An arginine on a helix of protease synthase and sporulation protein PAI 2 lay among the hydrophobic and charged side chains of the site addressed here by a nanobody. No structure or outcome below was measured: all were computed, and every judgment of binding rests on a prediction of the interface.

Target sequence: MFVPASFAETDTAKLHEFMRRYSFAVLTTHGADGLTANHLPLLLDAEAGPRGRLFGHMARANPQWRQAGGEALAVFSGPHTYVSPTWYEEEGTVPTWNYVAVHAYGRFQIVEDDDELLEILRRSVATYESTMPAPWSFDDSAASVRGQLKAIVGFHVEITRLEGKWKLNQNHPERRRRRVAEELESRDDADSVAIAELMRQSLE

Starting nanobody: QVQLQESGGGLVQPGGSLRLSCAASGDMSNADALGWYRQSPGKQRELVATILSWGETNHVYSVKGRFTISRENAKNAWYLQMNSLKPEDTGVYYCHALFLFRPSSWGQGTQVTVSS

Predicted structure:
Amino acid sequence: MFVPASFAETDTAKLHEFMRRYSFAVLTTHGADGLTANHLPLLLDAEAGPRGRLFGHMARANPQWRQAGGEALAVFSGPHTYVSPTWYEEEGTVPTWNYVAVHAYGRFQIVEDDDELLEILRRSVATYESTMPAPWSFDDSAASVRGQLKAIVGFHVEITRLEGKWKLNQNHPERRRRRVAEELESRDDADSVAIAELMRQSLE
Amino acid sequence: QVQLQESGGGLVQPGGSLRLSCAASGDMSNADALGWYRQSPGKQRELVATILSWGETNHVYSVKGRFTISRENAKNAWYLQMNSLKPEDTGVYYCHALFLFRPSSWGQGTQVTVSS
């Protein structure tokens, strides 16, 4: 990812929190057939290895798992919004986009053990269901779930490099940044409001 | 069967603090998530905070920075530290234990009232 120094975020704990919040990511892999990309939930085990480890699963019919053993890129996308130069109220300014993203690079590995695969499923379901007003669970029988494991493939991405980009007008004077935040707060869309909040936090 | 009991609720002034406790009896060995929920009069029960079995926590935005979930594995207990309480925090607070392969459990609820 192209990350100018003004926009670089290098705090691993902050990158990990972002990855947990925006966990529906793009997994990109490479093999003999070229590049493959899929949208899927990627969960983080922050305590596995020095930079953490991603884990997830995919349908066995999805051929991406056949590219295991190589490098993967996981793209975690946060909010993004257009920034009009008219909001600066100054001449000689240009349009841009403000946005937040994390890239995780690592080794893509298949999970072959059924007990480990079941644990990947447990953690995935628990992560998303624990936020529901009335959490769902499997039936009383794990045996039925184990019978279904053959339809899926589990995987890890052992993270070797993390890159964070928080592009929030940091290269502009504080007056411009406050004006942009005000304009974004007034807009009726979730991404503009989320970027404005991040801009406010960066000014504190 | 796992049974849950909340304690630590009560009446408190705005800006005050309370600590809720959930004590579990029974087999907690496979709990996948532990949580605190609340229900205001006339509203649906809503999440407040969770702690996943591997230690990851999540707090809803309205309580982030004011409330903290924690657990004591040795005691089969988890807690909600509530600081800087507001009238909007008034409600019945429930603890919850999520089990993915057996019935999950709810506590009976404890009343928290924030008023001047």
């Amino acid at each position: 990812m192209f990350v100018p120094a003004s926009f670089a975020e290098t705090d691993t704990a902050k990158l990990h929190e972002f990855m947990r919040r925006y966990s529906f990511a793009v997994l990109t892999t490479h093999g003999a057939d070229g590049l493959t990309a899929n949208h899927l939930p990627l969960l983080l085990d922050a305590e596995a290895g020095p930079r953490g480890r991603l884990f997830g699963h995919m349908a066995r019919a999805n051929p991406q798992w056949r590219q295991a053993g190589g490098e993967a890129l996981a793209v975690f996308s946060g909010p993004h919004t257009y920034v009009s130069p008219t909001w600066y109220e100054e001449e000689g300014t240009v349009p841009t986009w403000n946005y937040v993203a994390v890239h995780a690079y690592g080794r893509f590995q298949i999970v072959e053990d059924d007990d480990e695969l079941l644990e990947i499923l447990r953690r995935s379901v628990a992560t998303y269901e624990s936020t529901m007003p009335a959490p769902w669970s499997f039936d009383d029988s794990a045996a039925s779930v184990r019978g279904q494991l053959k339809a899926i493939v589990g995987f890890h991405v052992e993270i070797t490099r993390l890159e964070g980009k928080w592009k929030l007008n940091q290269n502009h004077p504080e007056r411009r940044r406050r004006r942009v935040a005000e304009e974004l707060e007034s807009r009726d869309d979730a991404d503009s409001v989320a970027i404005a909040e991040l801009m406010r936090q960066s000014l504190e | 069967q796992v049974q849950l009991q909340e304690s630590g609720g009560g009446l408190v002034q705005p800006g005050g603090s309370l600590r809720l406790s959930c004590a579990a009896s029974g087999d907690m060995s496979n709990a996948d998530a532990l949580g605190w929920y609340r229900q205001s009069p006339g509203k649906q029960r809503e999440l407040v905070a969770t702690i996943l079995s591997w230690g990851e926590t999540n707090h809803v935005y309205s309580v982030k920075g004011r409330f903290t979930i924690s657990r004591e594995n040795a005691k089969n207990a988890w807690y909600l530290q509530m600081n800087s309480l507001k009238p909007e925090d008034t409600g019945v607070y429930y603890c919850h234990a999520l089990f993915l392969f057996r019935p999950s459990s709810w506590g009976q609820g404890t009343q928290v009232t924030v008023s001047s």

Numbering runs sequentially along each chain and follows no antibody scheme. Each design was made from the best one so far, called the parent. Mutated residues always belong to the binder, and the residues they touch belong to the target.

The first design changed aspartate 32 to asparagine, leucine 52 to phenylalanine and leucine 100 to isoleucine. Asp32, in CDR1, had formed a salt bridge with Arg122, and Leu52, in CDR2, had rested on Ala126 and Thr127. Leu100, in CDR3, had lain against Arg122, Val125, Ala126, Ser137 and Phe138, pairing backbones with Phe138. Predicted binding was preserved, and the parent stayed. Asn32 lost the salt bridge, Phe52 reached Ser130, and Ile100 kept most of leucine's contacts. Losses and gains may have cancelled.

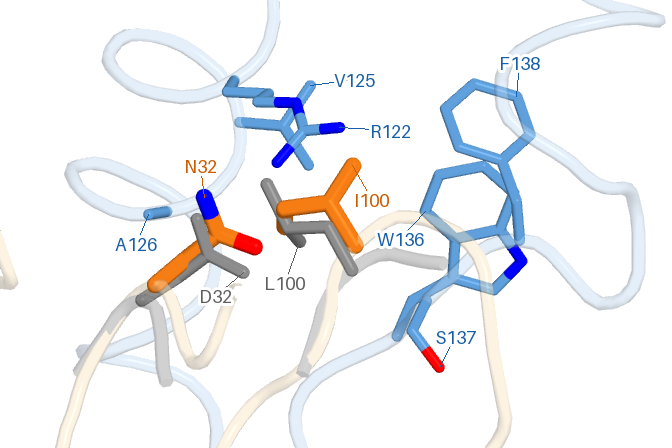
Leucine 100 to isoleucine and aspartate 32 to asparagine near the target's Arg122, Val125 and Phe138, with old side chains gray, new ones orange and target residues blue. In every panel, a dashed line is a polar contact in that particular model; the text goes by what most predictions agree on, which may be fewer bonds.

Next came leucine 52 to serine and glutamate 56 to tyrosine, both in CDR2. The leucine had covered Ala126 and Thr127, and the glutamate had paired with Arg20. This variant was predicted to be a far weaker binder than the parent, with no reliable placement on the target. Losing hydrophobic cover and a charge pair together was a plausible cause.

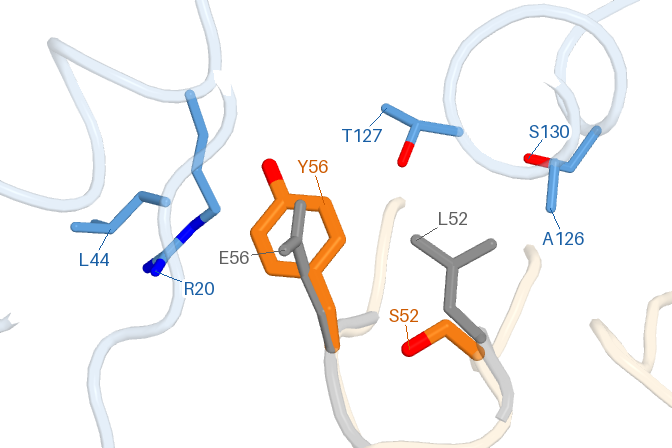
Glutamate 56 to tyrosine and leucine 52 to serine, laid onto the parent's pose near the target's Arg20, Ala126 and Thr127.

The third design took asparagine 58 to glutamine in CDR2 and proline 103 to lysine in CDR3. Asn58 had grazed Thr131, and Pro103 had no lasting contact. The prediction put it ahead, and it became the parent. Gln58 hydrogen-bonded to the backbone of Thr127, perhaps thanks to its extra methylene, while Lys103 only brushed Asp139. In the binder's framework, Arg45 gained a hydrogen bond to Pro133 and Trp106 settled on Pro135. Either mutation could have been responsible.

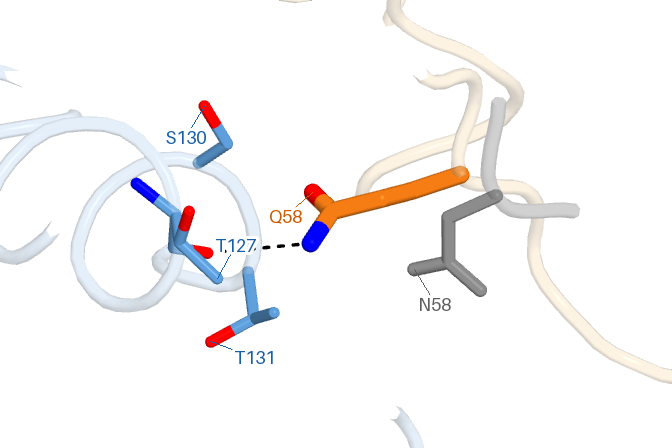
Asparagine 58 to glutamine beside the target's Thr127, Ser130 and Thr131.

Glutamate 56 to tryptophan was then combined with leucine 100 to histidine and phenylalanine 101 to asparagine. Glu56 had paired with Arg20, Leu100 had lain on Arg122, Val125, Ser137 and Phe138, and Phe101 had touched Arg122, Phe138, Ala142 and Val145. Predicted binding was severely impaired, and no dependable complex emerged. Polar groups probably suited this largely nonpolar patch poorly, although the Arg20 partner was lost too.

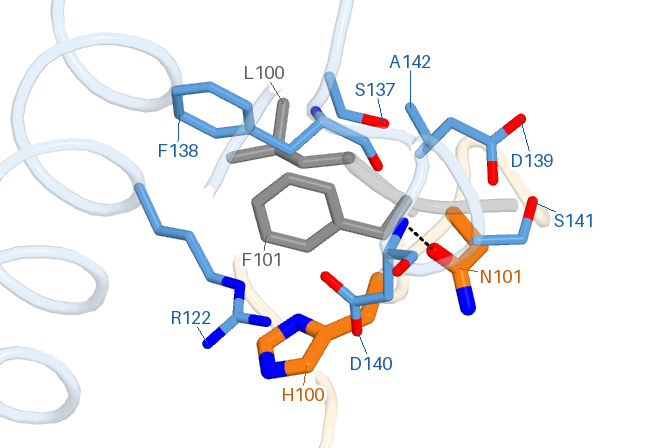
Phenylalanine 101 to asparagine and leucine 100 to histidine near the target's Arg122, Phe138 and Ala142.

The fifth design changed serine 53 to arginine and leucine 100 to valine. Ser53, in CDR2, had no persistent partner, whereas Leu100 lay between the Arg122 helix and the Phe138 loop. The variant was modelled as the stronger binder and replaced the parent. Arg53 formed a salt bridge with Glu119, despite approaching the like charge of Arg122. Val100 kept the backbone bond to Phe138 and touched Ala126, suggesting that a compact hydrophobic side chain sufficed. The two contributions could not be separated.

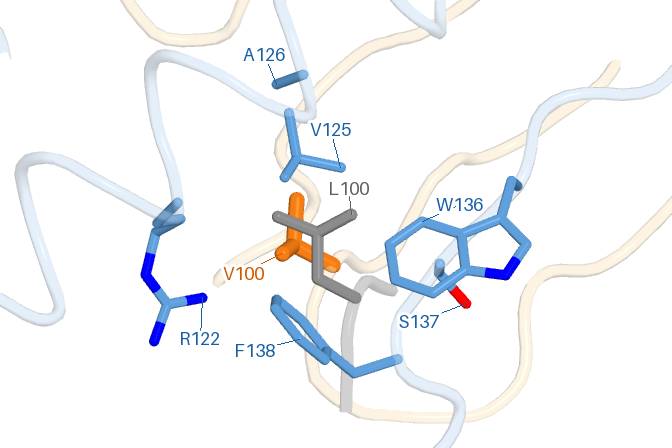
Leucine 100 to valine among the target's Arg122, Val125, Ala126 and Phe138.

Asparagine 30 to aspartate, leucine 52 to phenylalanine and serine 104 to glycine followed. Asn30, in CDR1, had skimmed Arg122, Leu52 had covered Ala126 and Thr127, and Ser104, in CDR3, had skimmed Ser137. This design was expected to come out ahead and became the parent. Phe52 extended the packing to Ser130, Asp30 remained marginal, and Gly104 made no stable contact. The broader ring may have helped, but it had brought no net gain in the first design, so the credit remained uncertain.

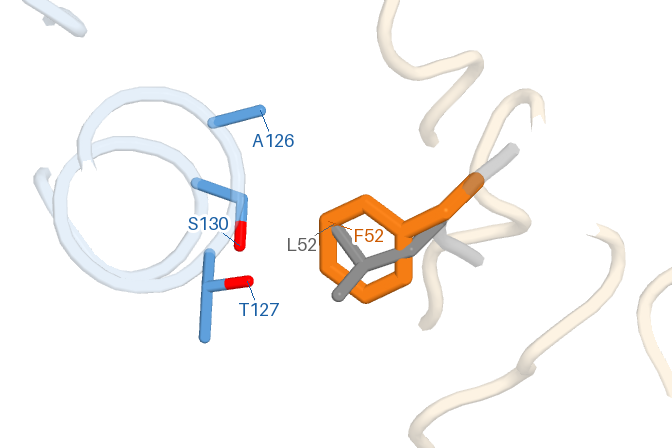
Leucine 52 to phenylalanine over the target's Ala126, Thr127 and Ser130.

The seventh design returned arginine 53 to serine and changed glutamate 56 to glutamine. These residues had paired with Glu119 and Arg20, respectively. Modelled binding was preserved, and the parent was retained. Both salt bridges vanished, but Gln56 still lay against Arg20, and the binder's Gln58 gained a hydrogen bond to Ser130. Neither bridge appeared essential, perhaps because exposed charges are already well satisfied by water.

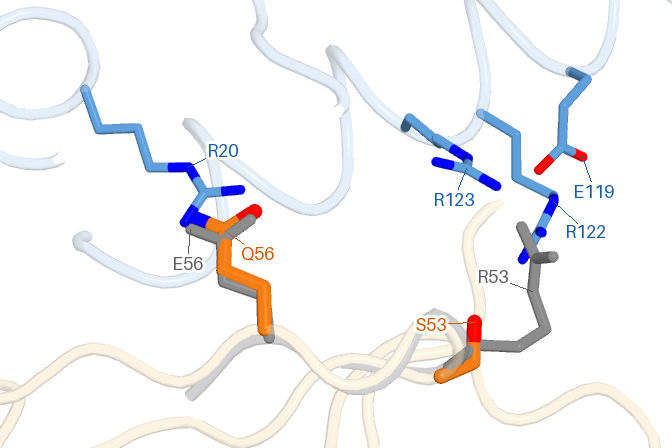
Glutamate 56 to glutamine and arginine 53 to serine near the target's Arg20, Glu119 and Arg122.

Glutamate 56 to proline was paired with leucine 98 to phenylalanine. Glu56 had engaged Arg20, while Leu98, in CDR3, had touched Ala126, Glu129, Ser130 and Pro135. The variant was predicted to be the weaker binder. Pro56 scarcely reached Arg20. Phe98 kept leucine's partners, but the binder's Val100 lost Ala126 and its Trp106 lost Pro135. The ring may have displaced its neighbors, or proline may have strained CDR2.

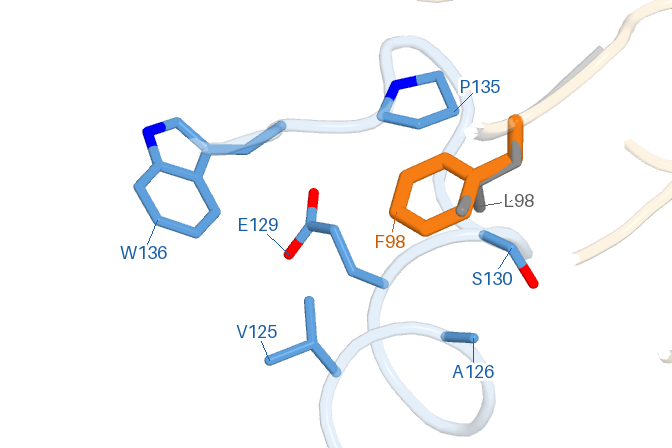
Leucine 98 to phenylalanine among the target's Ala126, Glu129, Ser130 and Pro135.

The ninth design changed aspartate 32 to serine, phenylalanine 52 to glutamate and arginine 102 to glycine. Asp32 had paired with Arg122, Phe52 had covered Ala126, Thr127 and Ser130, and Arg102, in CDR3, had hydrogen-bonded through its backbone to Ser137. The prediction placed it far behind the parent, without a settled binding mode. Burying a carboxylate against an uncharged helix face was probably costly, though the other mutations may have contributed.

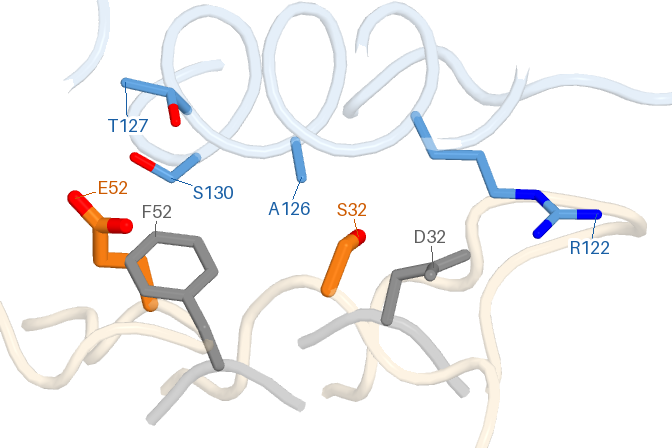
Phenylalanine 52 to glutamate and aspartate 32 to serine near the target's Arg122, Ala126 and Ser130.

Phenylalanine 52 to glutamine came next, with valine 100 to methionine. The ring had spanned Ala126, Thr127 and Ser130, and the valine had touched Arg122, Val125, Ala126 and Phe138. Computed binding was greatly impaired. Met100 retained valine's contacts, but Gln52 exchanged the packing for a hydrogen bond to Ser130, and the binder's Trp54 slipped off Ala126. The hydrogen bond seemed a poor substitute for nonpolar cover, though methionine's flexibility could also have mattered.

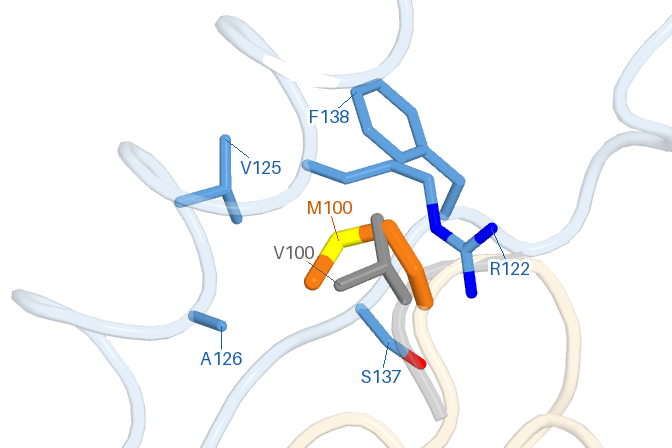
Valine 100 to methionine beside the target's Arg122, Val125, Ala126 and Phe138.

The eleventh design took aspartate 32 to alanine and phenylalanine 101 to tryptophan. Asp32 had paired with Arg122, and Phe101 had nestled among Leu118, Arg122, Phe138, Ala142 and Val145. It was modelled as a much weaker binder than the parent. Trp101 additionally reached Leu121 and Ser141, but Ala32 could only lean on Arg122, and the binder's Arg53 lost Glu119. The extra contacts evidently did not compensate for the lost charge pairs, or the indole was too bulky.

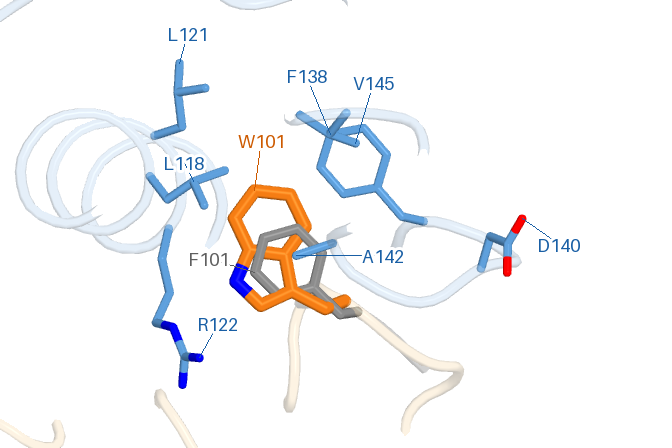
Phenylalanine 101 to tryptophan among the target's Leu118, Leu121, Arg122, Phe138 and Val145.

Phenylalanine 52 to glutamate and valine 100 to methionine were then joined by histidine 96 to methionine. Phe52 and Val100 had both touched the helix around Ala126, and His96, in CDR3, had rested on Pro135. This design was expected to fall far behind, and no credible pose was found. Both other designs with glutamate at 52 or methionine at 100 had fared poorly, so the result said little about His96.

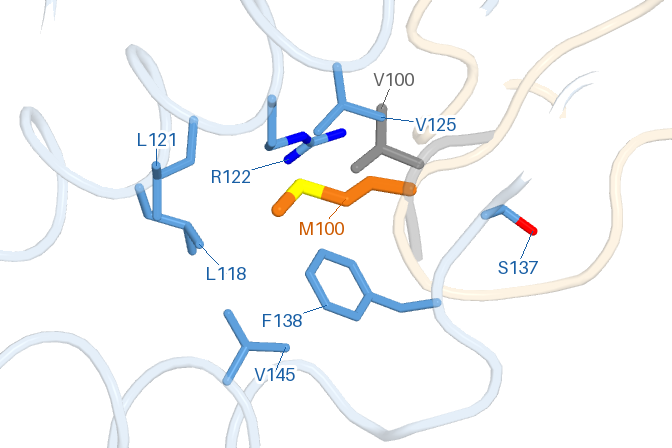
Valine 100 to methionine near the target's Arg122, Val125 and Phe138.

The thirteenth design changed leucine 98 to asparagine and phenylalanine 101 to valine. Leu98 had bridged Ala126, Glu129, Ser130 and Pro135, while Phe101 had filled the patch bordered by Leu118, Phe138 and Val145. Predicted binding was preserved, leaving the parent in place. Asn98 made only glancing contacts, and Val101 held just Arg122 and Val145. The binder's Asp30 and Asp32 engaged Arg122 more closely, but the contacts did not fully explain this tolerance.

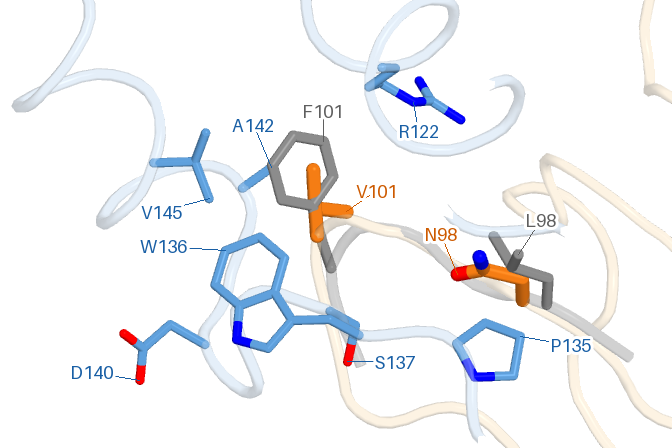
Phenylalanine 101 to valine and leucine 98 to asparagine near the target's Arg122, Pro135 and Val145.

Aspartate 32 to glycine was combined with phenylalanine 52 to tyrosine. The aspartate had paired with Arg122, and the ring had covered Ala126, Thr127 and Ser130. The variant was predicted to be by far the weaker binder. Tyr52 kept the packing and added a hydrogen bond to Ser130, yet Gly32 hardly met Arg122, and the binder's Trp54 and Leu98 lost helix contacts. Since asparagine had been tolerated at 32, losing the whole side chain may have mattered more than losing its charge. The new hydroxyl could also have shifted the fit.

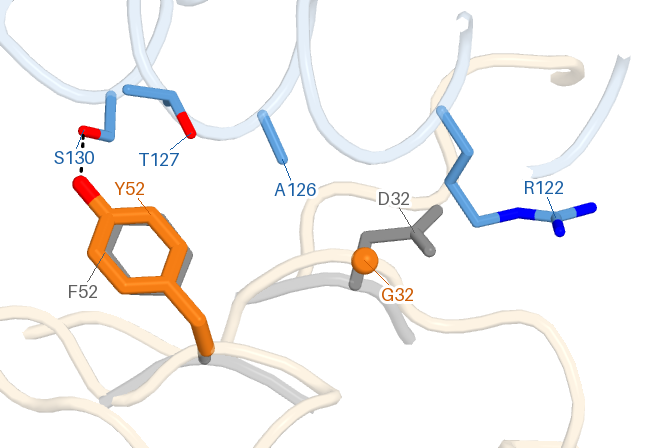
Phenylalanine 52 to tyrosine and aspartate 32 to glycine near the target's Arg122, Ala126 and Ser130.

The fifteenth design changed alanine 31 to valine and arginine 102 to lysine. Ala31, in CDR1, had no regular partner, and Arg102 had bonded to Ser137 through its backbone. The prediction put it level with the parent, which was kept. Val31 stayed clear of the target and Lys102 made the same bond, as expected of a main-chain interaction.

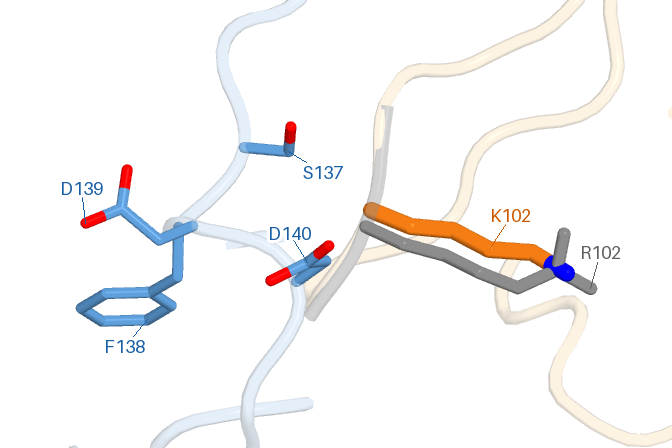
Arginine 102 to lysine beside the target's Ser137, Phe138 and Asp139.

Tryptophan 54 to glycine followed, together with valine 100 to serine. Trp54, in CDR2, had lain across Arg123 and Ala126, and Val100 had touched Arg122, Val125, Ala126 and Phe138. Modelled binding was severely impaired, and the nanobody found no consistent position. Stripping hydrophobic surface from both loops probably left too little to hold the helix.

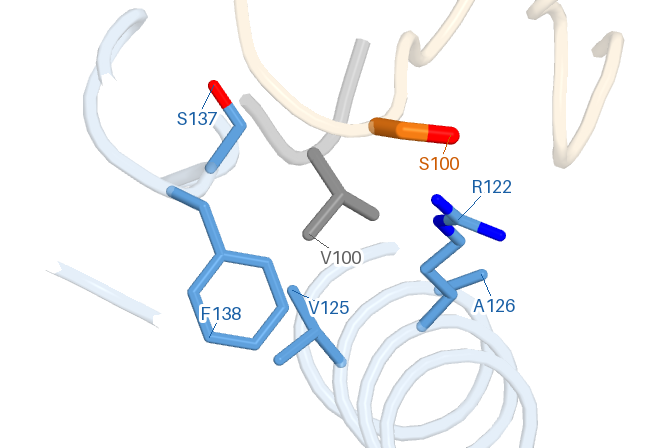
Valine 100 to serine near the target's Arg122, Val125, Ala126 and Phe138.

The seventeenth design took glutamate 56 to tryptophan and valine 100 to glutamate. Glu56 had paired with Arg20, and Val100 had sat beside Val125 and Phe138. It was computed to be a far weaker binder, again lacking a trustworthy pose. Even with Arg122 nearby, a carboxylate probably suited these nonpolar neighbors poorly, and tryptophan may have been too large beside Arg20.

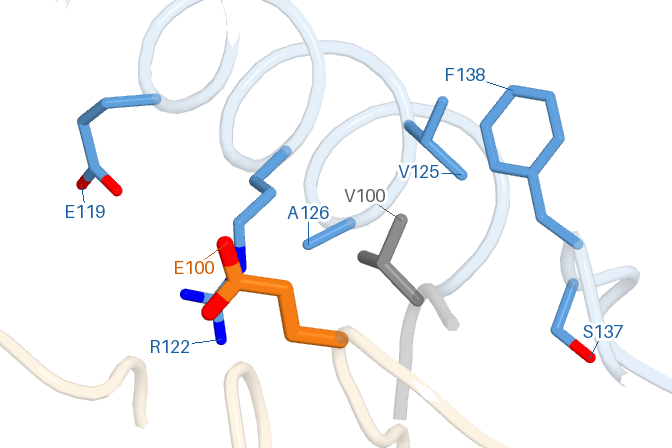
Valine 100 to glutamate, laid onto the parent's pose near the target's Arg122, Val125 and Phe138.

Phenylalanine 101 to lysine was then paired with arginine 102 to glycine. Phe101 had touched Leu118, Arg122, Phe138, Ala142 and Val145, and Arg102 had bonded to Ser137. This design was expected to come out behind the parent. Lys101 merely skirted the loop from Phe138 to Ser141, Gly102 lost the hydrogen bond, and the binder's Val100 left Val125. The charge probably disfavored the hydrophobic patch, while glycine may have loosened CDR3.

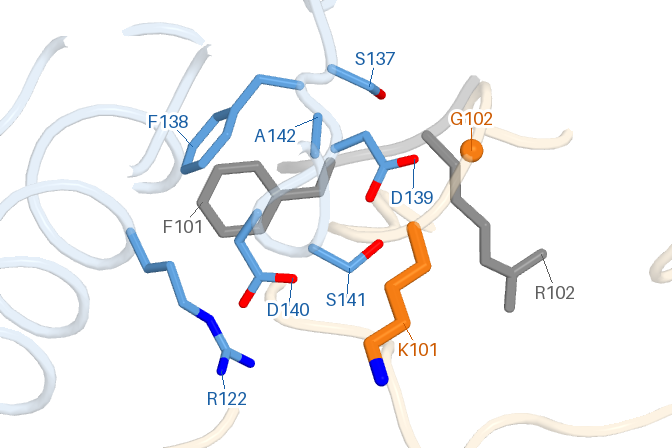
Phenylalanine 101 to lysine and arginine 102 to glycine near the target's Arg122, Ser137 and Phe138.

The best design overall was therefore the sixth, predicted to bind far better than the start, through a confidently modelled interface. It carried the new residues Asp30, Phe52, Arg53, Gln58, Val100, Lys103 and Gly104.

Final nanobody: QVQLQESGGGLVQPGGSLRLSCAASGDMSDADALGWYRQSPGKQRELVATIFRWGETQHVYSVKGRFTISRENAKNAWYLQMNSLKPEDTGVYYCHALFVFRKGSWGQGTQVTVSS

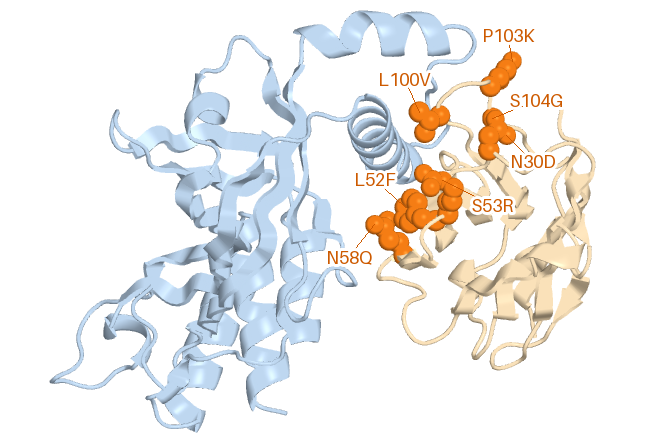
The whole final complex, with the target pale blue, the binder pale orange and side chains that differ from the start as orange spheres.

The predictions favored a binder that covered the target's helix from Arg122 to Ser130 with nonpolar side chains while bonding to the backbone of the adjoining loop. In the binder, this meant phenylalanine or leucine at 52, tryptophan retained at 54, and valine, leucine or isoleucine at 100, with its backbone paired to the target's Phe138. Position 101 suited phenylalanine, or valine in one combination. Position 32 suited aspartate facing the target's Arg122, with asparagine tolerated once. The binder's framework residues Tyr37, Gln44, Arg45, Leu47 and Trp106, never varied, supported the target's stretch from Ser130 to Pro135.

The salt bridges from binder positions 53 and 56 appeared dispensable, and positions 31 and 102 accepted conservative changes. The predictions disfavored designs with polar or charged residues at 52, 100 or 101, methionine at 100, tryptophan at 101, very small residues at 32, aromatics or proline at 56, and glycine at 54 or 102. Because every design combined mutations, these preferences remained inferences from recurring patterns and modelled contacts.